Design review of a nanobody against a Xanthomonas dehydratase

The target is a dehydratase from Xanthomonas, possibly a single domain of it: MVVLDHVLQAVEALHGPRAAARLPQVKFVQPLLPGQTASILLEGEGPRWRFRVQRDDALLVSGELVAEAAA

The starting nanobody, numbered sequentially along its chain, is: QVKLEESGGGSVQTGGSLRLTCAASGRTSGLFIMGWFRQAPGKEREFVSGINVGNGRTGYADSVKGRFTISRDNAKNTVDLQMNSLKPEDTAIYYCAADRRIAINGFNFKYDYWGQGTQVTVSS

Here is the predicted structure of the unmutated complex.
């Protein structure tokens, strides 16, 4: 899922490379259409993060991501 | 509280250059994007450029690509917009903006923090 790839990339940008990513909870509210801009609010220090993906004031996706640092 | 202050605005002739600076102060940890928007008289505010402060990825509106360059100075906690080959159409109030969110597919979305704006005037 393209939007979830962006969330993992955001985690890696802030906290370093990750391995074995899991999504214990994901809620898809609205799709992100190709080319649309959106933003990610990321909470946590790892290995567990909460995230919200929004376009302006609309929530698109929310959930939790768990990922270990890559060796 | 995040405070954004723009500087470097002014008047130049067509073909000239200006460098805008945005200084962020207050609780600036956790700001992940900064950008520039502009508003000409009688028009809607439009996106100009943005930068991811963590990884340095940048984005530009089509109308400024190749002429404007956004950059960040991590030591000074500032973001600059170098504006070259200026045209009368670039005349506007330029606003610095910042957000704690991370951008997807571009930087043109509704930011949470805004500066007061600085005037750029490009004469023929």
């Amino acid at each position: 899922m393209v939007v979830l790839d962006h969330v993992l990339q955001a985690v890696e940008a802030l906290h370093g490379p990750r391995a074995a990513a899991r999504l214990p909870q994901v809620k898809f509210v609205q799709p992100l259409l190709p080319g649309q801009t959106a933003s990610i609010l990321l909470e946590g220090e790892g290995p567990r993060w909460r995230f919200r993906v929004q376009r302006d004031d609309a929530l698109l996706v929310s959930g939790e991501l768990v990922a270990e640092a890559a060796a | 509280q995040v405070k954004l202050e723009e500087s470097g605005g002014g008047s130049v002739q067509t073909g000239g250059s200006l460098r805008l600076t945005c200084a962020a102060s207050g609780r600036t940890s956790g700001l992940f994007i900064m950008g520039w928007f502009r508003q000409a008289p009688g028009k809607e505010r439009e996106f100009v450029s943005g930068i991811n402060v963590g990884n340095g990825r940048t984005g530009y509106a089509d109308s400024v690509k190749g002429r404007f360059t956004i950059s960040r100075d991590n030591a000074k906690n500032t973001v600059d917009l170098q504006m070259n080959s200026l045209k009368p159409e670039d005349t506007a109030i330029y606003y610095c903006a910042a957000d704690r969110r991370i951008a997807i597919n571009g930087f043109n979305f509704k930011y949470d923090y805004w500066g007061q704006g600085t005037q750029v005037t490009v004469s023929s």

All structures and outcomes here come from prediction, and no affinity has been measured.

The first variant is N108->S + F109->Y + K110->I, all in CDR3. The backbone of N108 hydrogen-bonds to target T37, F109 rests on target S39, and K110 forms a salt bridge with target D57. This is a poorer predicted binder than the starting design, which remains the baseline. It has no reliable pose. Isoleucine cannot keep the salt bridge, but that loss cannot be separated from the other two mutations.

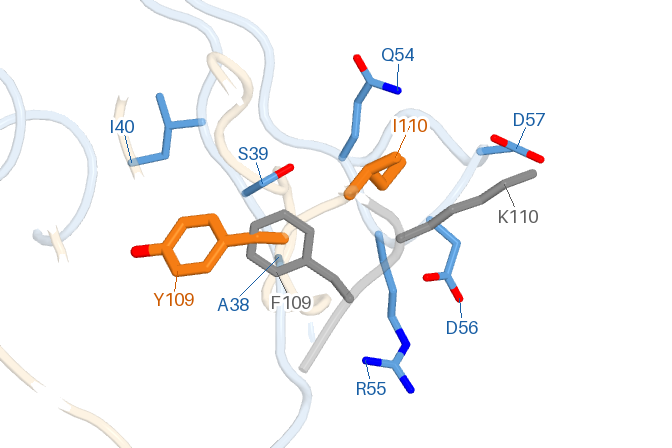
F109->Y + K110->I overlaid on the earlier pose near target S39, D56 and D57, with old side chains gray, new ones orange and target residues blue. In every panel, a dashed line is a polar contact in that particular model; some don't hold up in repeat predictions, and the text doesn't count them.

Next comes F32->H + N55->D. F32 in CDR1 packs against L14 on the target's helix, while N55 in CDR2 has no stable contact. The result is a much better predicted binder and becomes the baseline. H32 keeps the L14 contact with a smaller, more polar ring, and D55 grazes target A13. Binder I102 adds packing on target I40, while the N108 hydrogen bond and the K110 salt bridge disappear. The loops may seat better on the hydrophobic surface, though neither mutation can take the credit alone.

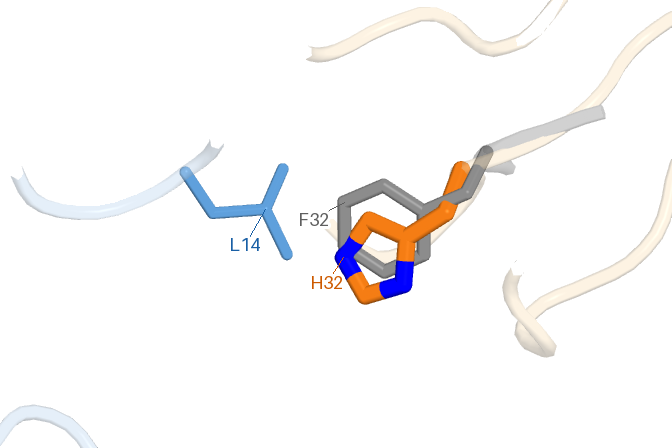
F32->H beside target L14.

G54->K + G106->I replaces two glycines. G54 in CDR2 brushes target A13 and L14, and G106 in CDR3 brushes target T37. The pair makes a much poorer predicted binder, with no dependable pose. Glycine allows close approach and tight turns, so a large side chain at either site could crowd the target or distort a loop.

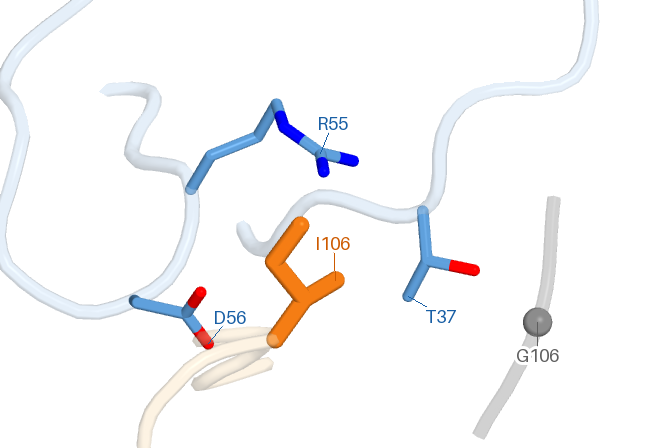
G106->I superimposed on the earlier pose, with target T37, R55 and D56.

In D55->L + I104->N + F109->H, the outgoing D55 grazes target A13 and F109 lies on target T37 and S39. I104 packs against target H6, A38 and I40 and shares a backbone hydrogen bond with A38. The variant is a far poorer predicted binder, and its placement is uncertain. Putting a polar amide into the largely hydrophobic site of I104 is a plausible cause, though it is not tested alone.

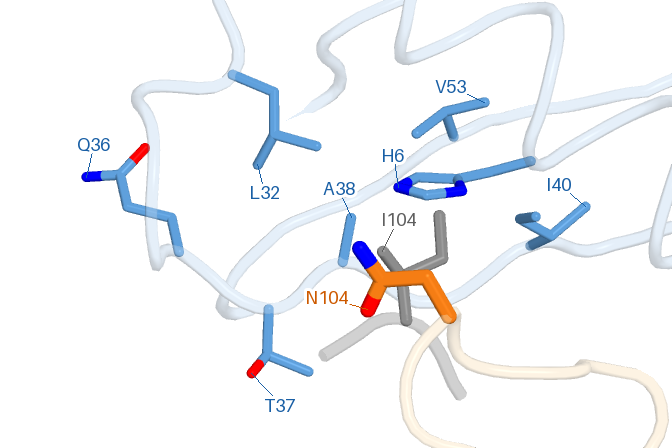
I104->N among target H6, A38, I40 and V53.

The following variant is G54->I + I102->F + A103->Y. G54 sits lightly against target A13 and L14, and A103 against target A38. I102 packs on target A10, L14 and I40 and bonds backbone to backbone with I40. A much poorer predicted binder results, without a trustworthy pose. Every replacement is hydrophobic or aromatic but also larger, which suggests that this surface has limited room for added bulk.

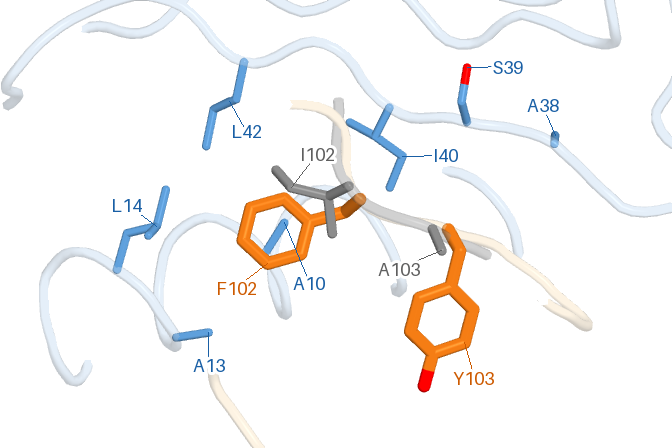
I102->F + A103->Y near target A10, L14, A38 and I40.

A103->V + I104->T + N105->R changes a continuous stretch of CDR3. A103 grazes target A38, I104 lies against target H6, A38 and I40, and N105 hydrogen-bonds to the backbone of target Q36. Compared with the baseline, it is a far poorer predicted binder. The model cannot place it with confidence. Threonine retains the branching of isoleucine but offers less nonpolar surface, and arginine may be too long to reproduce the asparagine's bond.

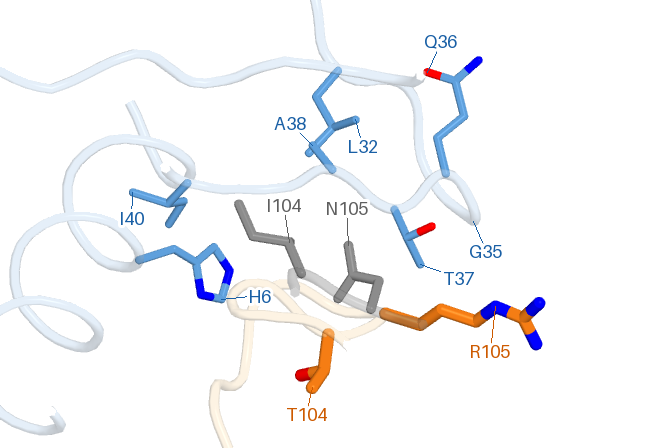
I104->T + N105->R with target H6, Q36, A38 and I40.

V53->I + D55->S acts on CDR2, where binder V53 has no lasting target contact and D55 only skims target A13. This pair gives a much better predicted binder and is adopted as the baseline. I53 still makes no steady contact, S55 still skims A13, and the backbone of binder G106 gains a hydrogen bond to target T37. The local contacts do not explain the gain. A neutral serine may suit the nonpolar helix better than aspartate, or isoleucine may support the loop from within.

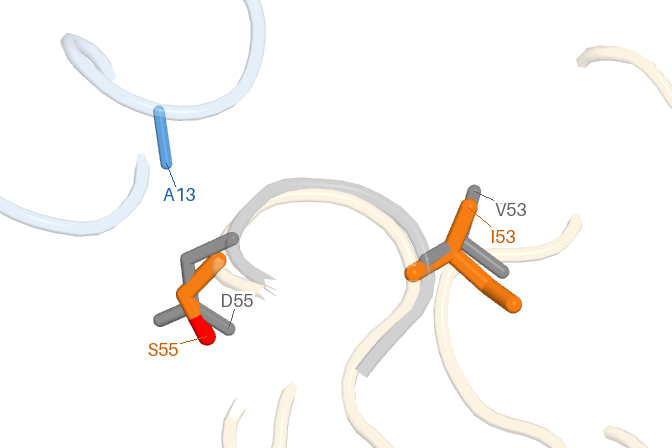
V53->I + D55->S near target A13.

G54->A + K110->P follows. G54 lightly touches target A13 and L14, and K110 has no steady partner in this baseline. The combination is a much poorer predicted binder. A54 packs on both helix residues and P110 stays free of the target, while binder I102 trades target I40 for L42. That shift suggests a displaced CDR3, but either mutation could be responsible.

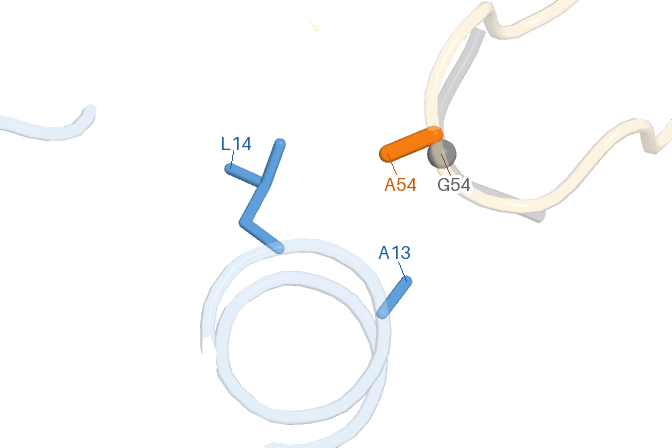
G54->A against target A13 and L14.

With S55->D + F109->I, the residues replaced are a serine grazing target A13 and a phenylalanine resting on target S39. Here the outcome is a far poorer predicted binder with no reliable pose. Aspartate at 55 gave a workable pose in an earlier baseline, so it is not prohibitive in itself. Its charge, the loss of the ring at 109, or the two together may account for the drop.

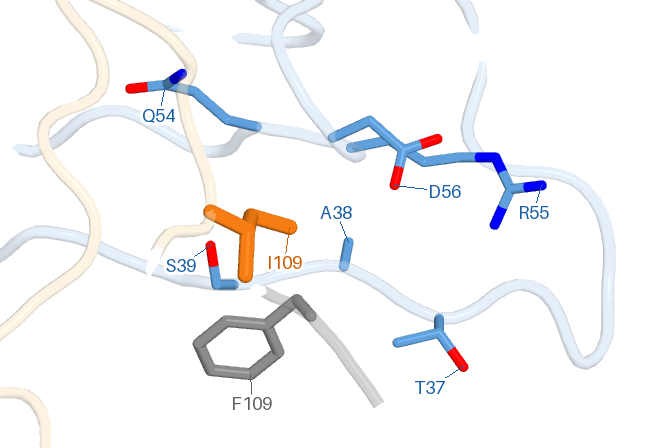
F109->I overlaid on the earlier pose, with target T37, S39 and D56.

I33->T + K110->P alters a CDR1 residue and a CDR3 residue, neither of which holds a steady target contact. The variant is a much poorer predicted binder and finds no convincing placement. No direct contact explains this. Proline restricts the backbone and appears in two unfavorable variants of this baseline, so an effect on CDR3 shape is possible.

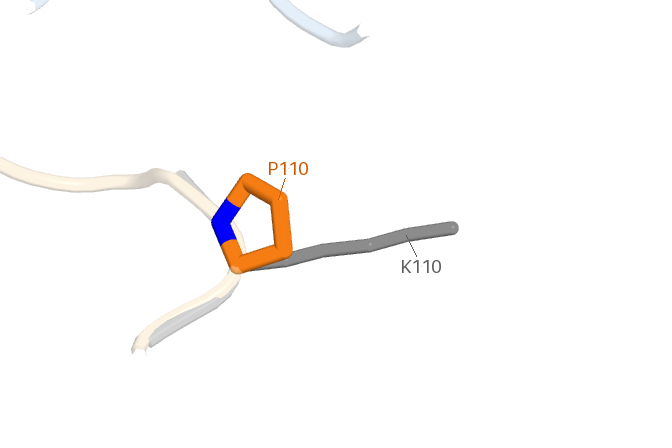
K110->P superimposed on the earlier pose, with no target residue near enough to be drawn.

The next pair is N105->Q + N108->S. N105 packs on target G35 and Q36 and hydrogen-bonds to the Q36 backbone, while N108 just reaches target T37. Together they make a far poorer predicted binder. Q105 packs on target L32, bonds to the backbones of target L33 and Q36, and pairs its own backbone with target A38. S108 still grazes T37, and the backbone of binder K110 bonds to target D56. However, I102 loses target I40 and G106 loses its bond to T37. The longer amide may win its new contacts by pulling the loop out of position.

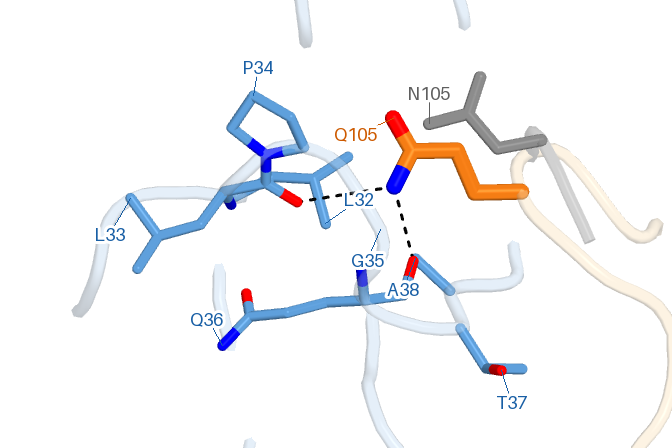
N105->Q beside target L32, L33, Q36 and A38.

G30->I + A103->P replaces a CDR1 glycine with no stable contact and an alanine that brushes target A38. This yields a poorer predicted binder. I30 makes no steady contact, and P103 still brushes A38. Binder R100 gains packing on target L41, and K110 bonds to target D56 and forms a salt bridge with D57. Meanwhile I102 loses target L14 and I40, and the G106 bond to T37 goes. Proline may bend the segment that runs along the target strand, at a cost the peripheral gains do not repay.

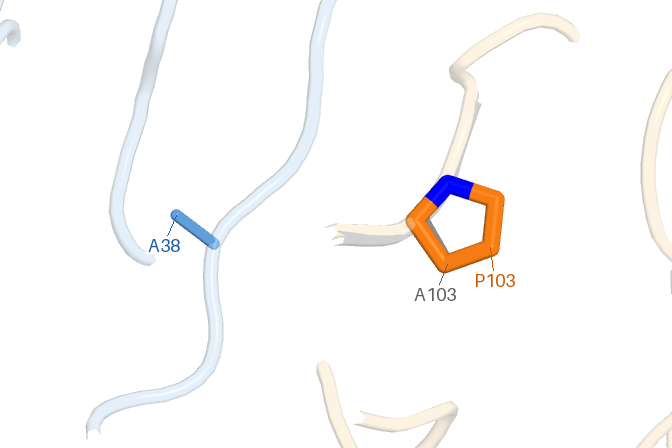
A103->P next to target A38.

In I33->T + N52->Q + G54->A, binder I33 and N52 have no steady contacts, and G54 grazes target A13 and L14. The variant is a better predicted binder, and all three mutations enter the baseline. T33 and Q52 stay off the target, A54 packs on A13, and binder K110 now packs on target D56 and forms a salt bridge with D57. A methyl group plausibly fills the small gap at the helix, though the credit is shared. Both I33->T and G54->A fared badly alongside K110->P, which points toward the proline as the earlier problem.

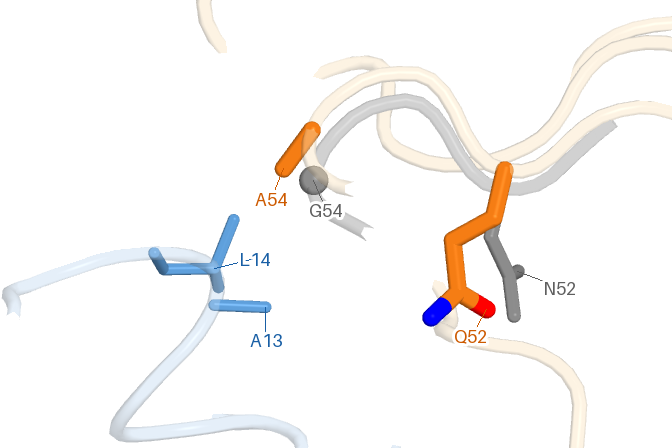
N52->Q + G54->A near target A13 and L14.

F109->I + K110->P is applied to this baseline, in which F109 covers target T37 and S39 and K110 engages target D56 and D57. As a predicted binder it is about equal, so the baseline stands. I109 keeps S39, P110 packs on D56 without the salt bridge, and binder N105 adds packing on target Q36. Each mutation previously appeared in a much poorer variant, so their effects seem to depend on the rest of the sequence.

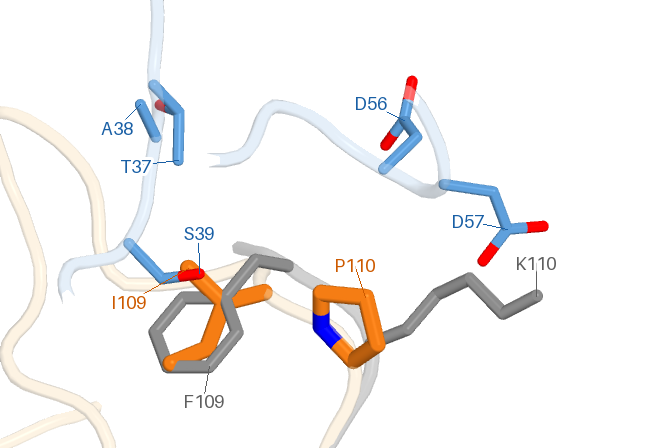
F109->I + K110->P with target T37, S39, D56 and D57.

I104->E + G106->I changes the isoleucine that packs on target H6, A38 and I40 and the glycine whose backbone bonds to target T37. The pair produces a much poorer predicted binder, lacking any reliable pose. Burying a carboxylate among mostly nonpolar residues is likely costly, and a branched side chain at 106 may hinder the turn.

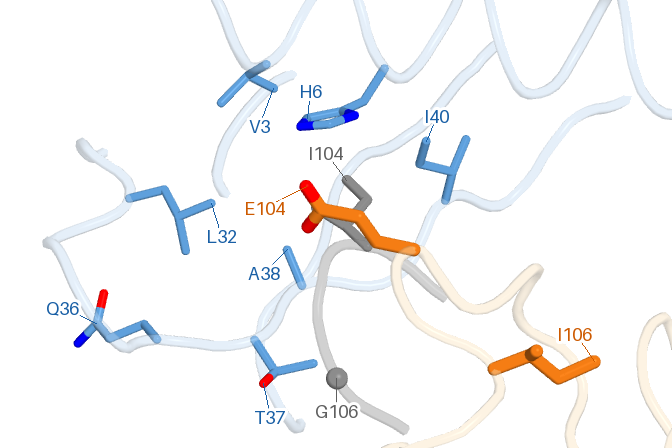
I104->E + G106->I among target H6, T37, A38 and I40.

R101->T + I104->Y + N105->Y is another CDR3 variant. R101 lies along target S39, I40 and L41, I104 occupies its site by target H6, A38 and I40, and N105 meets target G35 and the Q36 backbone. It is a far poorer predicted binder, and the pose is unresolved. Threonine probably cannot cover the strand as the long arginine does, and the tyrosines may be too large for their sites.

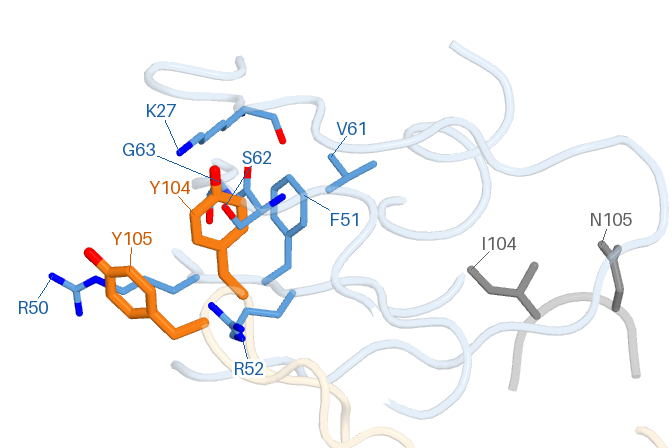
I104->Y + N105->Y overlaid on the earlier pose, with target K27, R50, F51 and R52 among the residues drawn.

G30->I + K110->P exchanges a glycine with no steady contact and the lysine that packs on target D56 and pairs with D57. The result is neither a noticeably better nor a noticeably poorer predicted binder, and it is not carried forward. I30 stays off the target and P110 keeps D56. Binder R100 gains target L41, while F109 loses target T37. The salt bridge again looks dispensable in this baseline. The tolerance of I30 also suggests that A103->P caused the earlier decline of that pair.

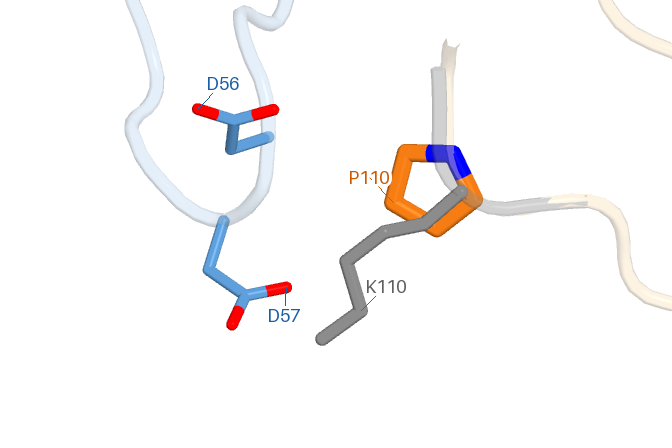
K110->P beside target D56 and D57.

The best design overall carries F32->H + I33->T + N52->Q + V53->I + G54->A + N55->S. It is a much better predicted binder than the start, with a confidently modelled interface: QVKLEESGGGSVQTGGSLRLTCAASGRTSGLHTMGWFRQAPGKEREFVSGIQIASGRTGYADSVKGRFTISRDNAKNTVDLQMNSLKPEDTAIYYCAADRRIAINGFNFKYDYWGQGTQVTVSS

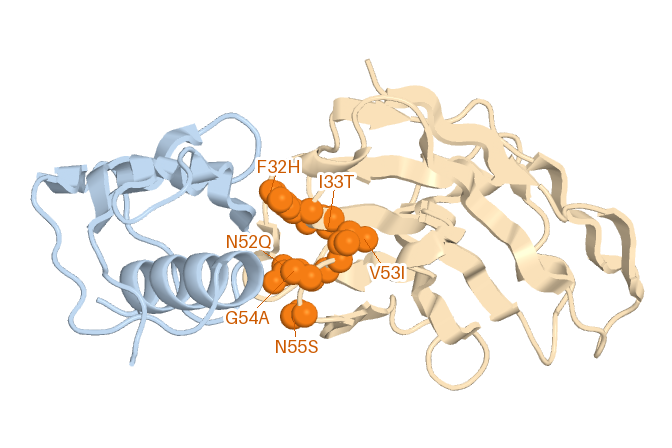
The whole final complex, with the target pale blue, the binder pale orange and side chains that differ from the start shown as orange spheres.

The predictions favor a binder whose CDR3 runs along the target strand from A38 to L41, with backbone hydrogen bonds from I102 to target I40 and from I104 to target A38. Both positions appear to want a medium-sized aliphatic side chain, with I102 reaching target A10, L14 and I40, and I104 reaching target H6, A38 and I40. Around them, the favored residues are a long R101 across the strand, a small A103, a short amide at 105 for the target's Q36 backbone, and glycine at 106 beside target T37. Every retained mutation lies in CDR1 or CDR2, where the predictions favor histidine at 32 against target L14 and small, neutral residues at 54 and 55 near target A13. Binder positions 109 and 110, near target S39, D56 and D57, tolerate change in the final background, and the salt bridge seems optional there.

The predictions disfavor variants with bulk at binder positions 54, 102, 103 or 106, polar, charged or aromatic replacements at 104, longer side chains at 105, or proline at 103. They also argue against gaining edge contacts at the expense of I102 packing on target I40. Since every variant combines mutations, these preferences for individual positions remain inferences.